User: The target is a PH domain-containing protein from Actinomycetes, possibly just one domain of it, and the design is a 67-residue minibinder.

Target sequence: MADTSTTDHQGWVEGLDRLTKDREGQDVTIEVLDRSFGDQREVERLPFAYTSYDPKDDVVIVAVGGSSSSHPVVLRHLVPHPSEVDIDPAAGAFRVVEQDGTTTIVSFFPRSGG

Starting binder: GREKQLEILIEFVRFQAKKQGQGPEYLIEFARKRKELTILQLLKIVRRFFPISPEELRDVEEKIRNN

In silico complex, binder last:
Amino acid sequence: MADTSTTDHQGWVEGLDRLTKDREGQDVTIEVLDRSFGDQREVERLPFAYTSYDPKDDVVIVAVGGSSSSHPVVLRHLVPHPSEVDIDPAAGAFRVVEQDGTTTIVSFFPRSGG
Amino acid sequence: GREKQLEILIEFVRFQAKKQGQGPEYLIEFARKRKELTILQLLKIVRRFFPISPEELRDVEEKIRNN
């Protein structure tokens, strides 16, 4: 039975959970556009682990595993208090905008030869 | 100078990574390679990988500014 009072936040939870399943086994790049430091690829083509929205803490999480080398590196990138979450499953990307305009773009890439 | 400020940032990354059970190496290498950014700008990037309180952020900013 669906909850008739579902907010945009529940749509974010479901959308990011679906994206996590659909992009299993891919790599991810995280790019942040911020007025104070410009455009930075803070994570570049690391193995994707999961992405989710935590409504309790009001944060989007993008988690990456280690490289394909023998050293797993677990990083979690946090986007607090998102005002927009735009998921484009066909383009293989999603965008999160914060209230101050800081924009995080998460892009997915197939593993090469894998 | 910058070398000392970078040491302060790296120590902060190690501290936060240990609290979260994460490896610090990716962020340390990121910080060392981005010579075009100030250490305060690097802190703004690094803080997106850890849940940092406003007090903790203020304290590390002061340490960086004072060196």

What is the site like?

Expert: It is mostly β-strand. The target's F37, V43, L46, V74 and L75 offer nonpolar surface among its polar D34, Q40, R41, E42, R76 and H77. The binder meets it mainly with its second and third helices. All structures and outcomes here are computed rather than measured, with binding judged by how a structure prediction model scores each variant's interface. Each variant is compared with the parent, the best design so far.

User: Binder Y26 hydrogen-bonds to the backbone of target E42 and packs against E42, L46 and L75. Binder L37 rests on target Q40, and binder F49 on target E42, V43, L75 and H77. What happens with Y to G at position 26, L to A at 37 and F to N at 49?

Expert: The variant is predicted to impair binding severely, and no reliable pose emerges. Stripping away so much nonpolar surface is the likely cause, though the mutations can't be separated.

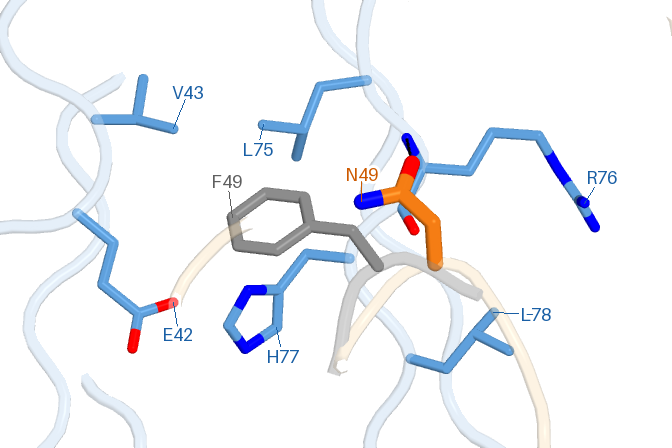
F to N at position 49 beside target E42, V43, L75 and H77, with the old side chain gray, the new one orange and target residues blue. Each close-up shows one of several predicted models, with close polar atoms joined by dashes; a bond that most other predictions lack is treated as absent in the text.

User: What about G to S at position 1 and Q to M at 16, where neither residue keeps contact with the target?

Expert: The score is essentially unchanged, so the parent stays. Binder R48 picks up contacts with target V32, E42 and T104, but the new residues remain clear of the interface, probably why they matter little.

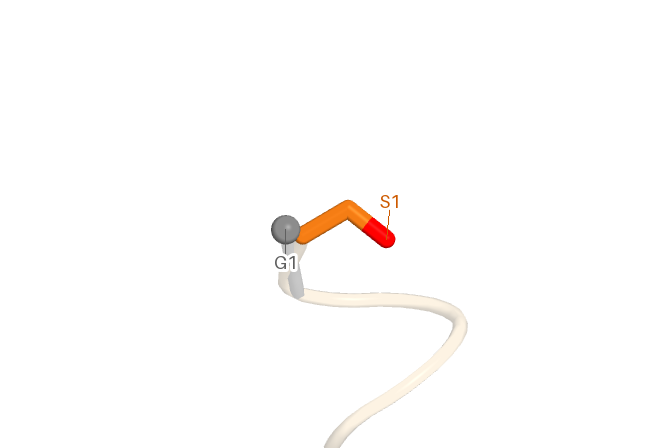
G to S at position 1, with no target residue near enough to draw.

User: Binder R34 hydrogen-bonds to target Q40 and R41, and binder Q41 contacts target S36 and F37. Binder R48 meets target H77, the L78 backbone and, through a salt bridge, E98. How do R to Y at position 34, Q to M at 41 and R to M at 48 fare?

Expert: They are far inferior by the score, with no dependable placement. Losing both arginines plausibly costs polar bonds and positive charge against an acidic target.

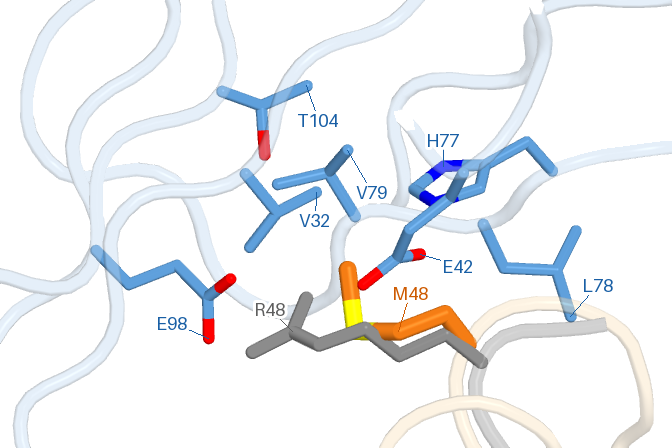
R to M at position 48, laid onto the parent's pose, near target V32, E42, H77 and E98.

User: Binder R14 has no lasting contact, and binder Q22 only grazes target V74, L75 and R76. And with R to K at position 14 and Q to E at 22?

Expert: Predicted binding is about level, and neither is kept. E22 forms a salt bridge with target R76, but an exposed ion pair may only repay the cost of shedding water.

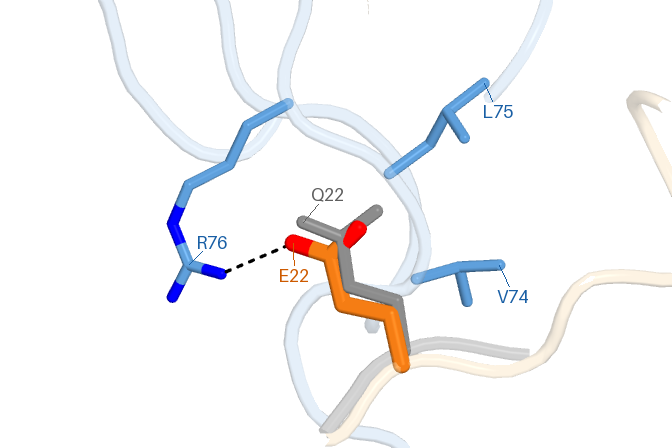
Q to E at position 22 beside target V74, L75 and R76.

User: Suppose R to Y at position 34 is paired with F to N at 49, changing the residues that meet target Q40 and R41 and the patch around L75?

Expert: A large impairment of binding is predicted. Y34 merely brushes Q40 and R41. N49 hydrogen-bonds to target E42 and still touches L75, but leaves V43 and H77. A small amide seems a poor substitute for the ring, although the lost arginine bonds may count too.

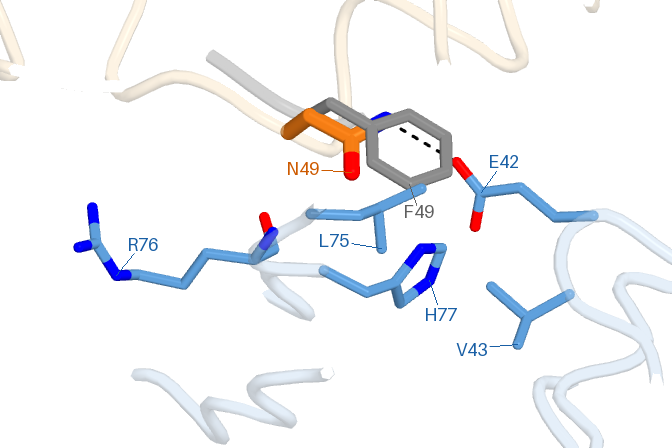
F to N at position 49 among target E42, V43, L75 and H77.

User: Binder Q41 lies on target F37 and bonds to the S36 backbone, while binder F50 skims target L78. What of Q to K at position 41 and F to W at 50?

Expert: The pair is inferior by the score. K41 keeps the glutamine's contacts and W50 still only skims L78. Binder F49 slips off target E42, perhaps nudged by its bulkier neighbor, but the contacts give no clear explanation.

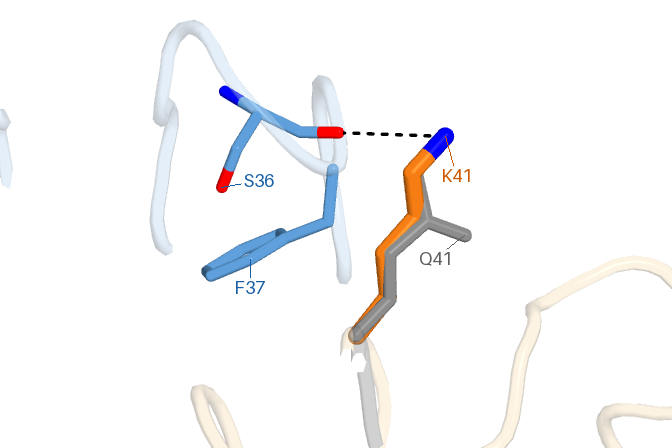
Q to K at position 41 next to target S36 and F37.

User: Take Y to R at position 26, L to F at 37 and F to Q at 49. The old aromatics share target E42 and L75, and the leucine touches target Q40.

Expert: This is predicted to impair binding greatly, leaving the pose uncertain. Long polar side chains probably can't cover L75 as the rings do.

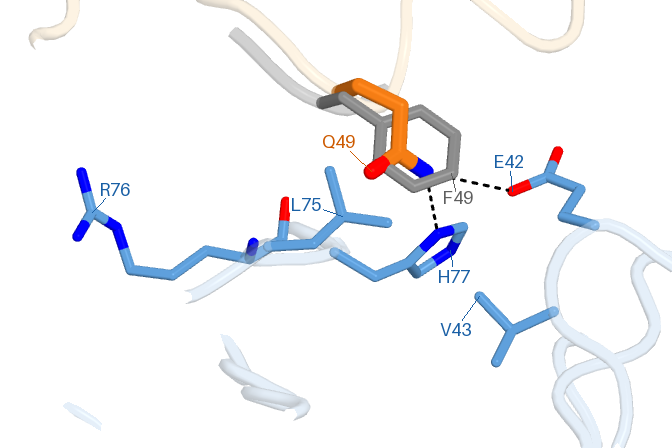
F to Q at position 49 near target E42, V43, L75 and H77.

User: Binder Y26 and F30 both lie against target E42. What follows from Y to Q at position 26 and F to P at 30?

Expert: By the score it is much inferior, and no convincing complex forms. Both rings are gone, and proline may also distort the second helix.

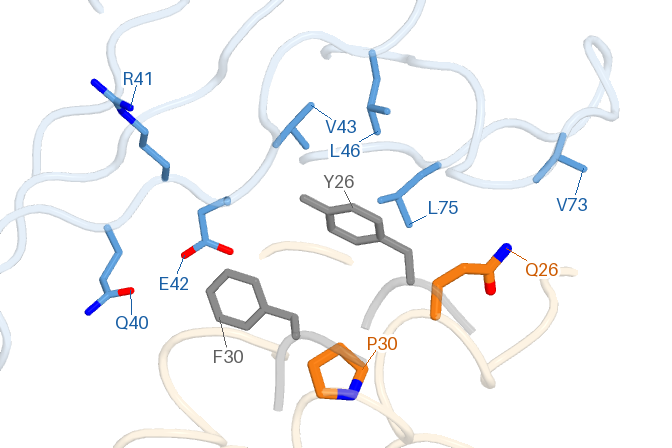
Y to Q at position 26 and F to P at 30, near target R41, E42, L46 and L75.

User: Binder G23 hardly reaches target V74, and binder F30 contacts only target E42. How about G to E at position 23 and F to Y at 30?

Expert: These are predicted to improve binding, and the variant becomes the parent. E23 packs on V74, and their backbones hydrogen-bond. Y30 keeps E42 and adds packing and a hydrogen bond at target R41's backbone-bearing strand position. Binder R48 trades its salt bridge with target E98 for one with E42. Backbone bonds suit a strand with free polar groups, but either mutation could supply the gain.

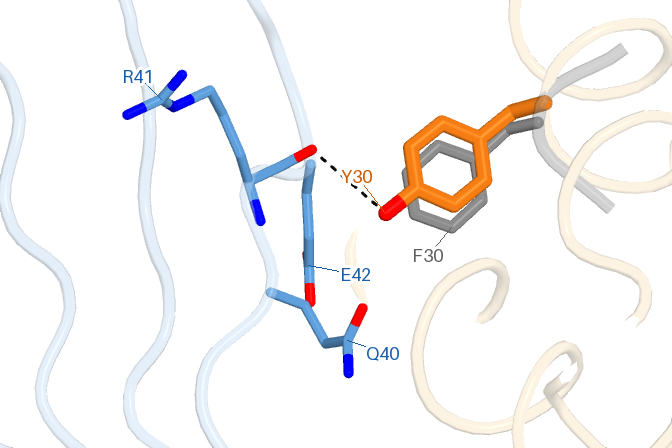
F to Y at position 30 beside target Q40, R41 and E42.

User: In this parent, binder L37 touches target Q40, binder K44 meets target S36 and F37, and binder F49 covers its usual patch. What about L to I at position 37, K to F at 44 and F to W at 49?

Expert: That variant is markedly inferior by the score. I37 scarcely reaches Q40, and F44 keeps F37 but loses the S36 hydrogen bond. W49 makes broad contact, yet binder E23 comes away from target V74, suggesting that the larger ring may shift the binder.

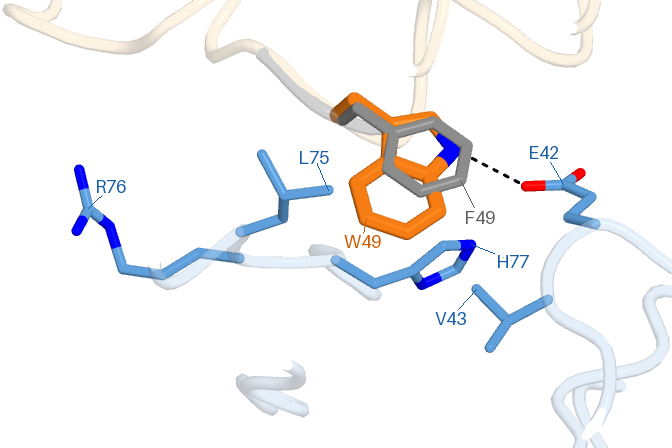
F to W at position 49 among target E42, V43, L75, R76 and H77.

User: Binder Y26 now bonds to the backbones of target E42 and E44, binder L27 rests on target L75, and binder R48 pairs with target D34 and E42. What comes of Y to G at position 26, L to H at 27 and R to P at 48?

Expert: Binding is predicted to be badly impaired, with no trustworthy pose. Contacts from both helices are removed at once, and glycine and proline may also weaken the helices themselves.

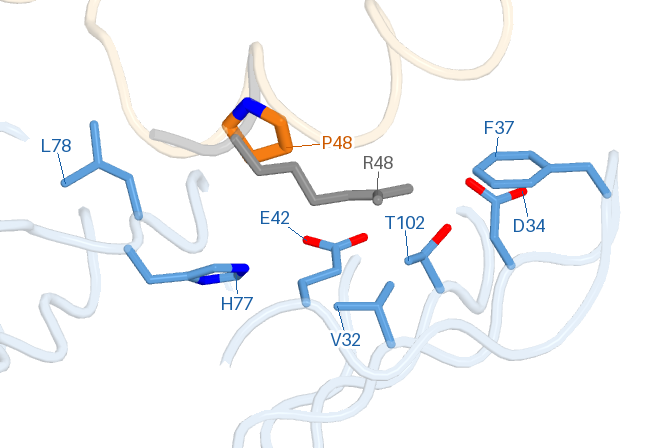
R to P at position 48, laid onto the parent's pose, near target D34, E42, H77 and L78.

User: Binder Q20 grazes target R76, binder L27 packs on target L75, and binder Y30 bonds to the backbone of target R41. What if we take Q to L at position 20, L to V at 27 and Y to F at 30?

Expert: The result is inferior by the score. L20 makes no stable contact, V27 hardly reaches L75, and F30 loses R41. Binder E23 also leaves target V74. This is consistent with the tyrosine hydroxyl and the leucine's reach both helping, though neither is isolated.

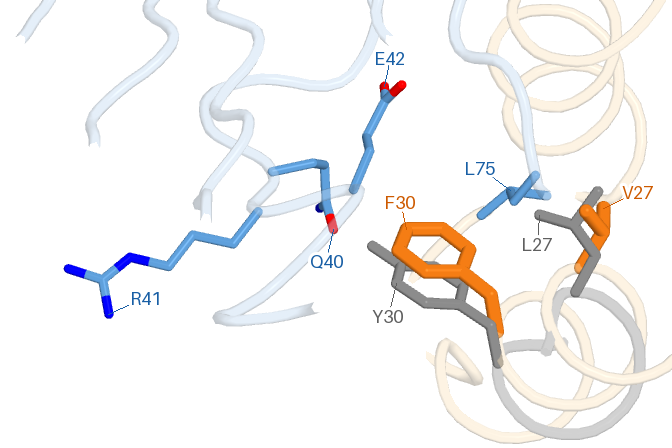
Y to F at position 30 and L to V at 27, near target R41, E42 and L75.

User: Binder Q41 and I45 share target F37, with I45 also on target Q40 and E42, and binder F50 skims target L78. How do Q to M at position 41, I to R at 45 and F to I at 50 do?

Expert: They are predicted to impair binding sharply, and the binder finds no settled position. A long, charged arginine may not fit where isoleucine packs.

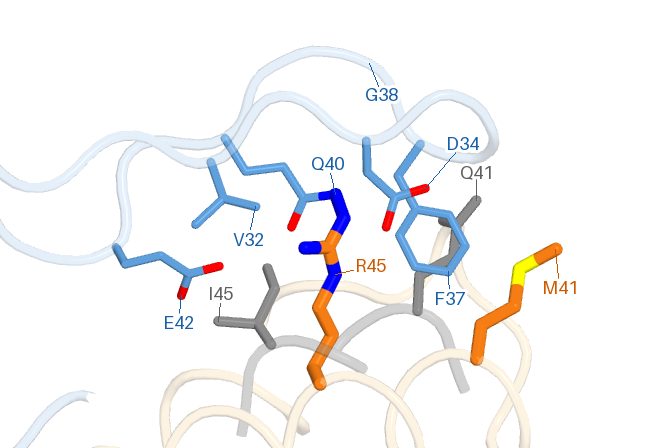
I to R at position 45 and Q to M at 41, near target F37, Q40 and E42.

User: Binder E23 holds target V74, binder Y26 spans target E42 to L75, and binder I45 lies on target F37. Consider E to W at position 23, Y to D at 26 and I to N at 45.

Expert: The score puts it far below the parent, without a credible pose. Small polar residues replace nonpolar bulk, and aspartate may repel target E42.

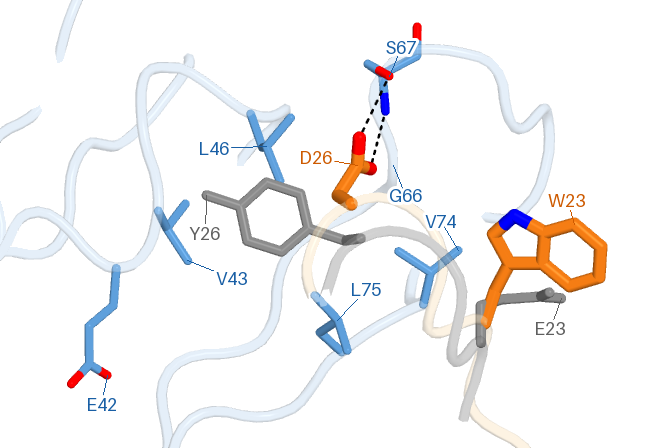
Y to D at position 26 and E to W at 23, near target E42, L46, V74 and L75.

User: Binder R34 and L37 both contact target Q40, and binder P51 just reaches target L78. What is the effect of R to K at position 34, L to V at 37 and P to A at 51?

Expert: The variant is greatly inferior by the score. K34 keeps the Q40 hydrogen bond, V37 loses most of its packing, and A51 still just reaches L78. Binder Y26 and Y30 lose backbone bonds to target E44 and R41. The loop changes may displace the second helix, but these contacts hardly explain so large a drop.

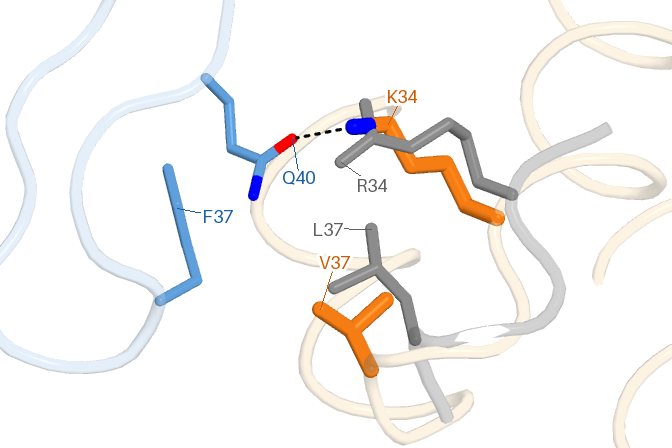
R to K at position 34 and L to V at 37, beside target F37 and Q40.

User: Binder I45, R48 and F49 all press on target E42, with R48 also salt-bridged to it and to target D34. And I to L at position 45, R to P at 48 and F to Y at 49?

Expert: Together they are predicted to impair binding heavily. L45 keeps its packing, and Y49 hydrogen-bonds to target H77 but leaves V43. P48 retains the backbone bond to target L78 and loses the salt bridges, a plausible cause that isn't tested alone.

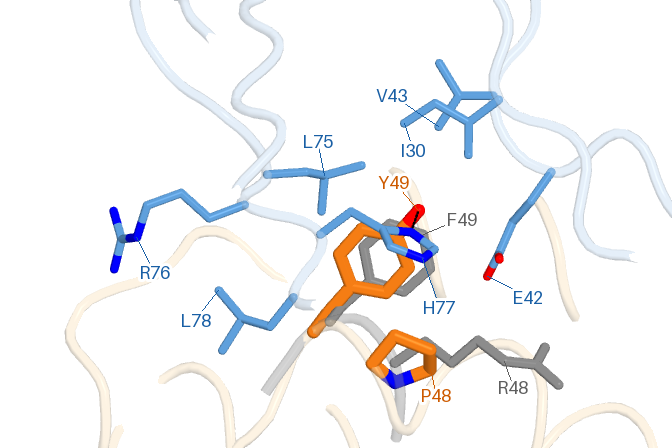
F to Y at position 49 and R to P at 48, near target E42, L75, H77 and L78.

User: Binder R48 and F49 also share target H77. What about R to K at position 48 and F to V at 49?

Expert: This variant is inferior by the score. K48 pairs with target E98 instead of D34 and E42, V49 touches only target L75, and binder E23 loses target V74. Keeping the charge apparently isn't enough when the ring goes too.

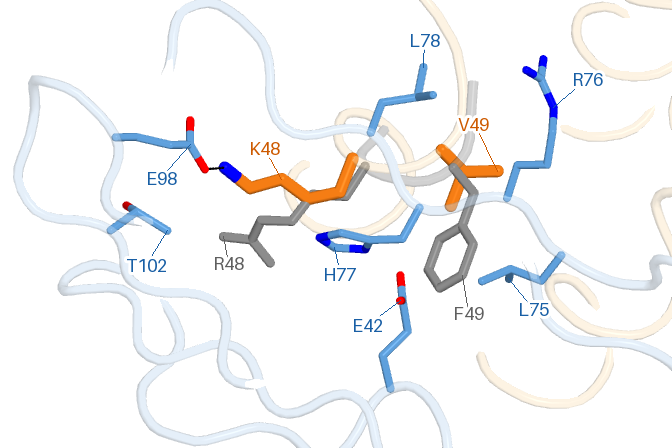
R to K at position 48 and F to V at 49, near target E42, L75, H77 and E98.

User: Binder F15 has no regular contact. Binder Q22 now packs on target L75 and R76 and hydrogen-bonds to R76, while binder P51 grazes target L78. What happens with F to K at position 15, Q to L at 22 and P to Y at 51?

Expert: The variant is superior by the score and replaces the parent. K15 stays clear of the target. L22 packs along V74, L75 and R76, Y51 lies against R76 and L78, and binder Q20 now hydrogen-bonds to R76. Wider nonpolar coverage of this strand probably helps, though no single mutation can be credited.

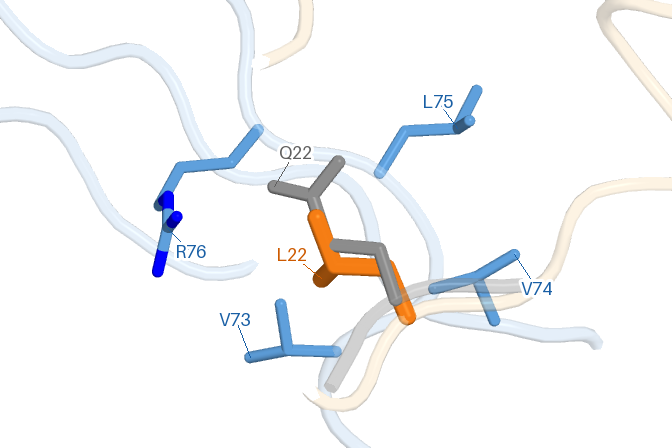
Q to L at position 22 beside target V73, V74, L75 and R76.

User: Which design is best overall?

Expert: That last one, which carries K15, L22, E23, Y30 and Y51. It is far superior to the start by the score, with a confidently predicted interface.

Final binder: GREKQLEILIEFVRKQAKKQGLEPEYLIEYARKRKELTILQLLKIVRRFFYISPEELRDVEEKIRNN

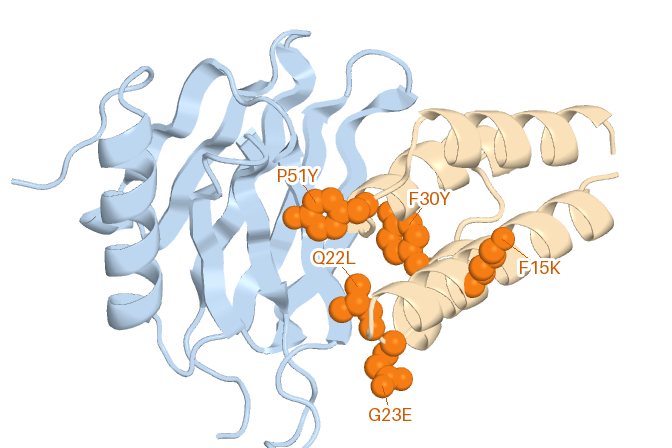
The final complex, with the target pale blue, the binder pale orange and side chains changed from the start as orange spheres.

User: So what does this target want from a binder?

Expert: The predictions favor a nonpolar core around target E42 and L75, built from binder Y26, L27, I45 and F49, with the isoleucine also covering target F37. They favor arginine at 48 and lysine at 44 facing the target's acidic residues, and arginine at 34 and leucine at 37 near target Q40. At the rim, they favor tyrosine at 30 bonding to the target's R41 backbone, with binder L22, E23 and Y51 lining the target strand from V74 to L78.

They disfavor small or polar replacements in the core, proline in the contacting helices and removal of the interface arginines. Every variant altering position 26 or 49 is inferior by the score, even with another aromatic at 49. Since mutations always come in groups here, these preferences for individual positions remain inferences.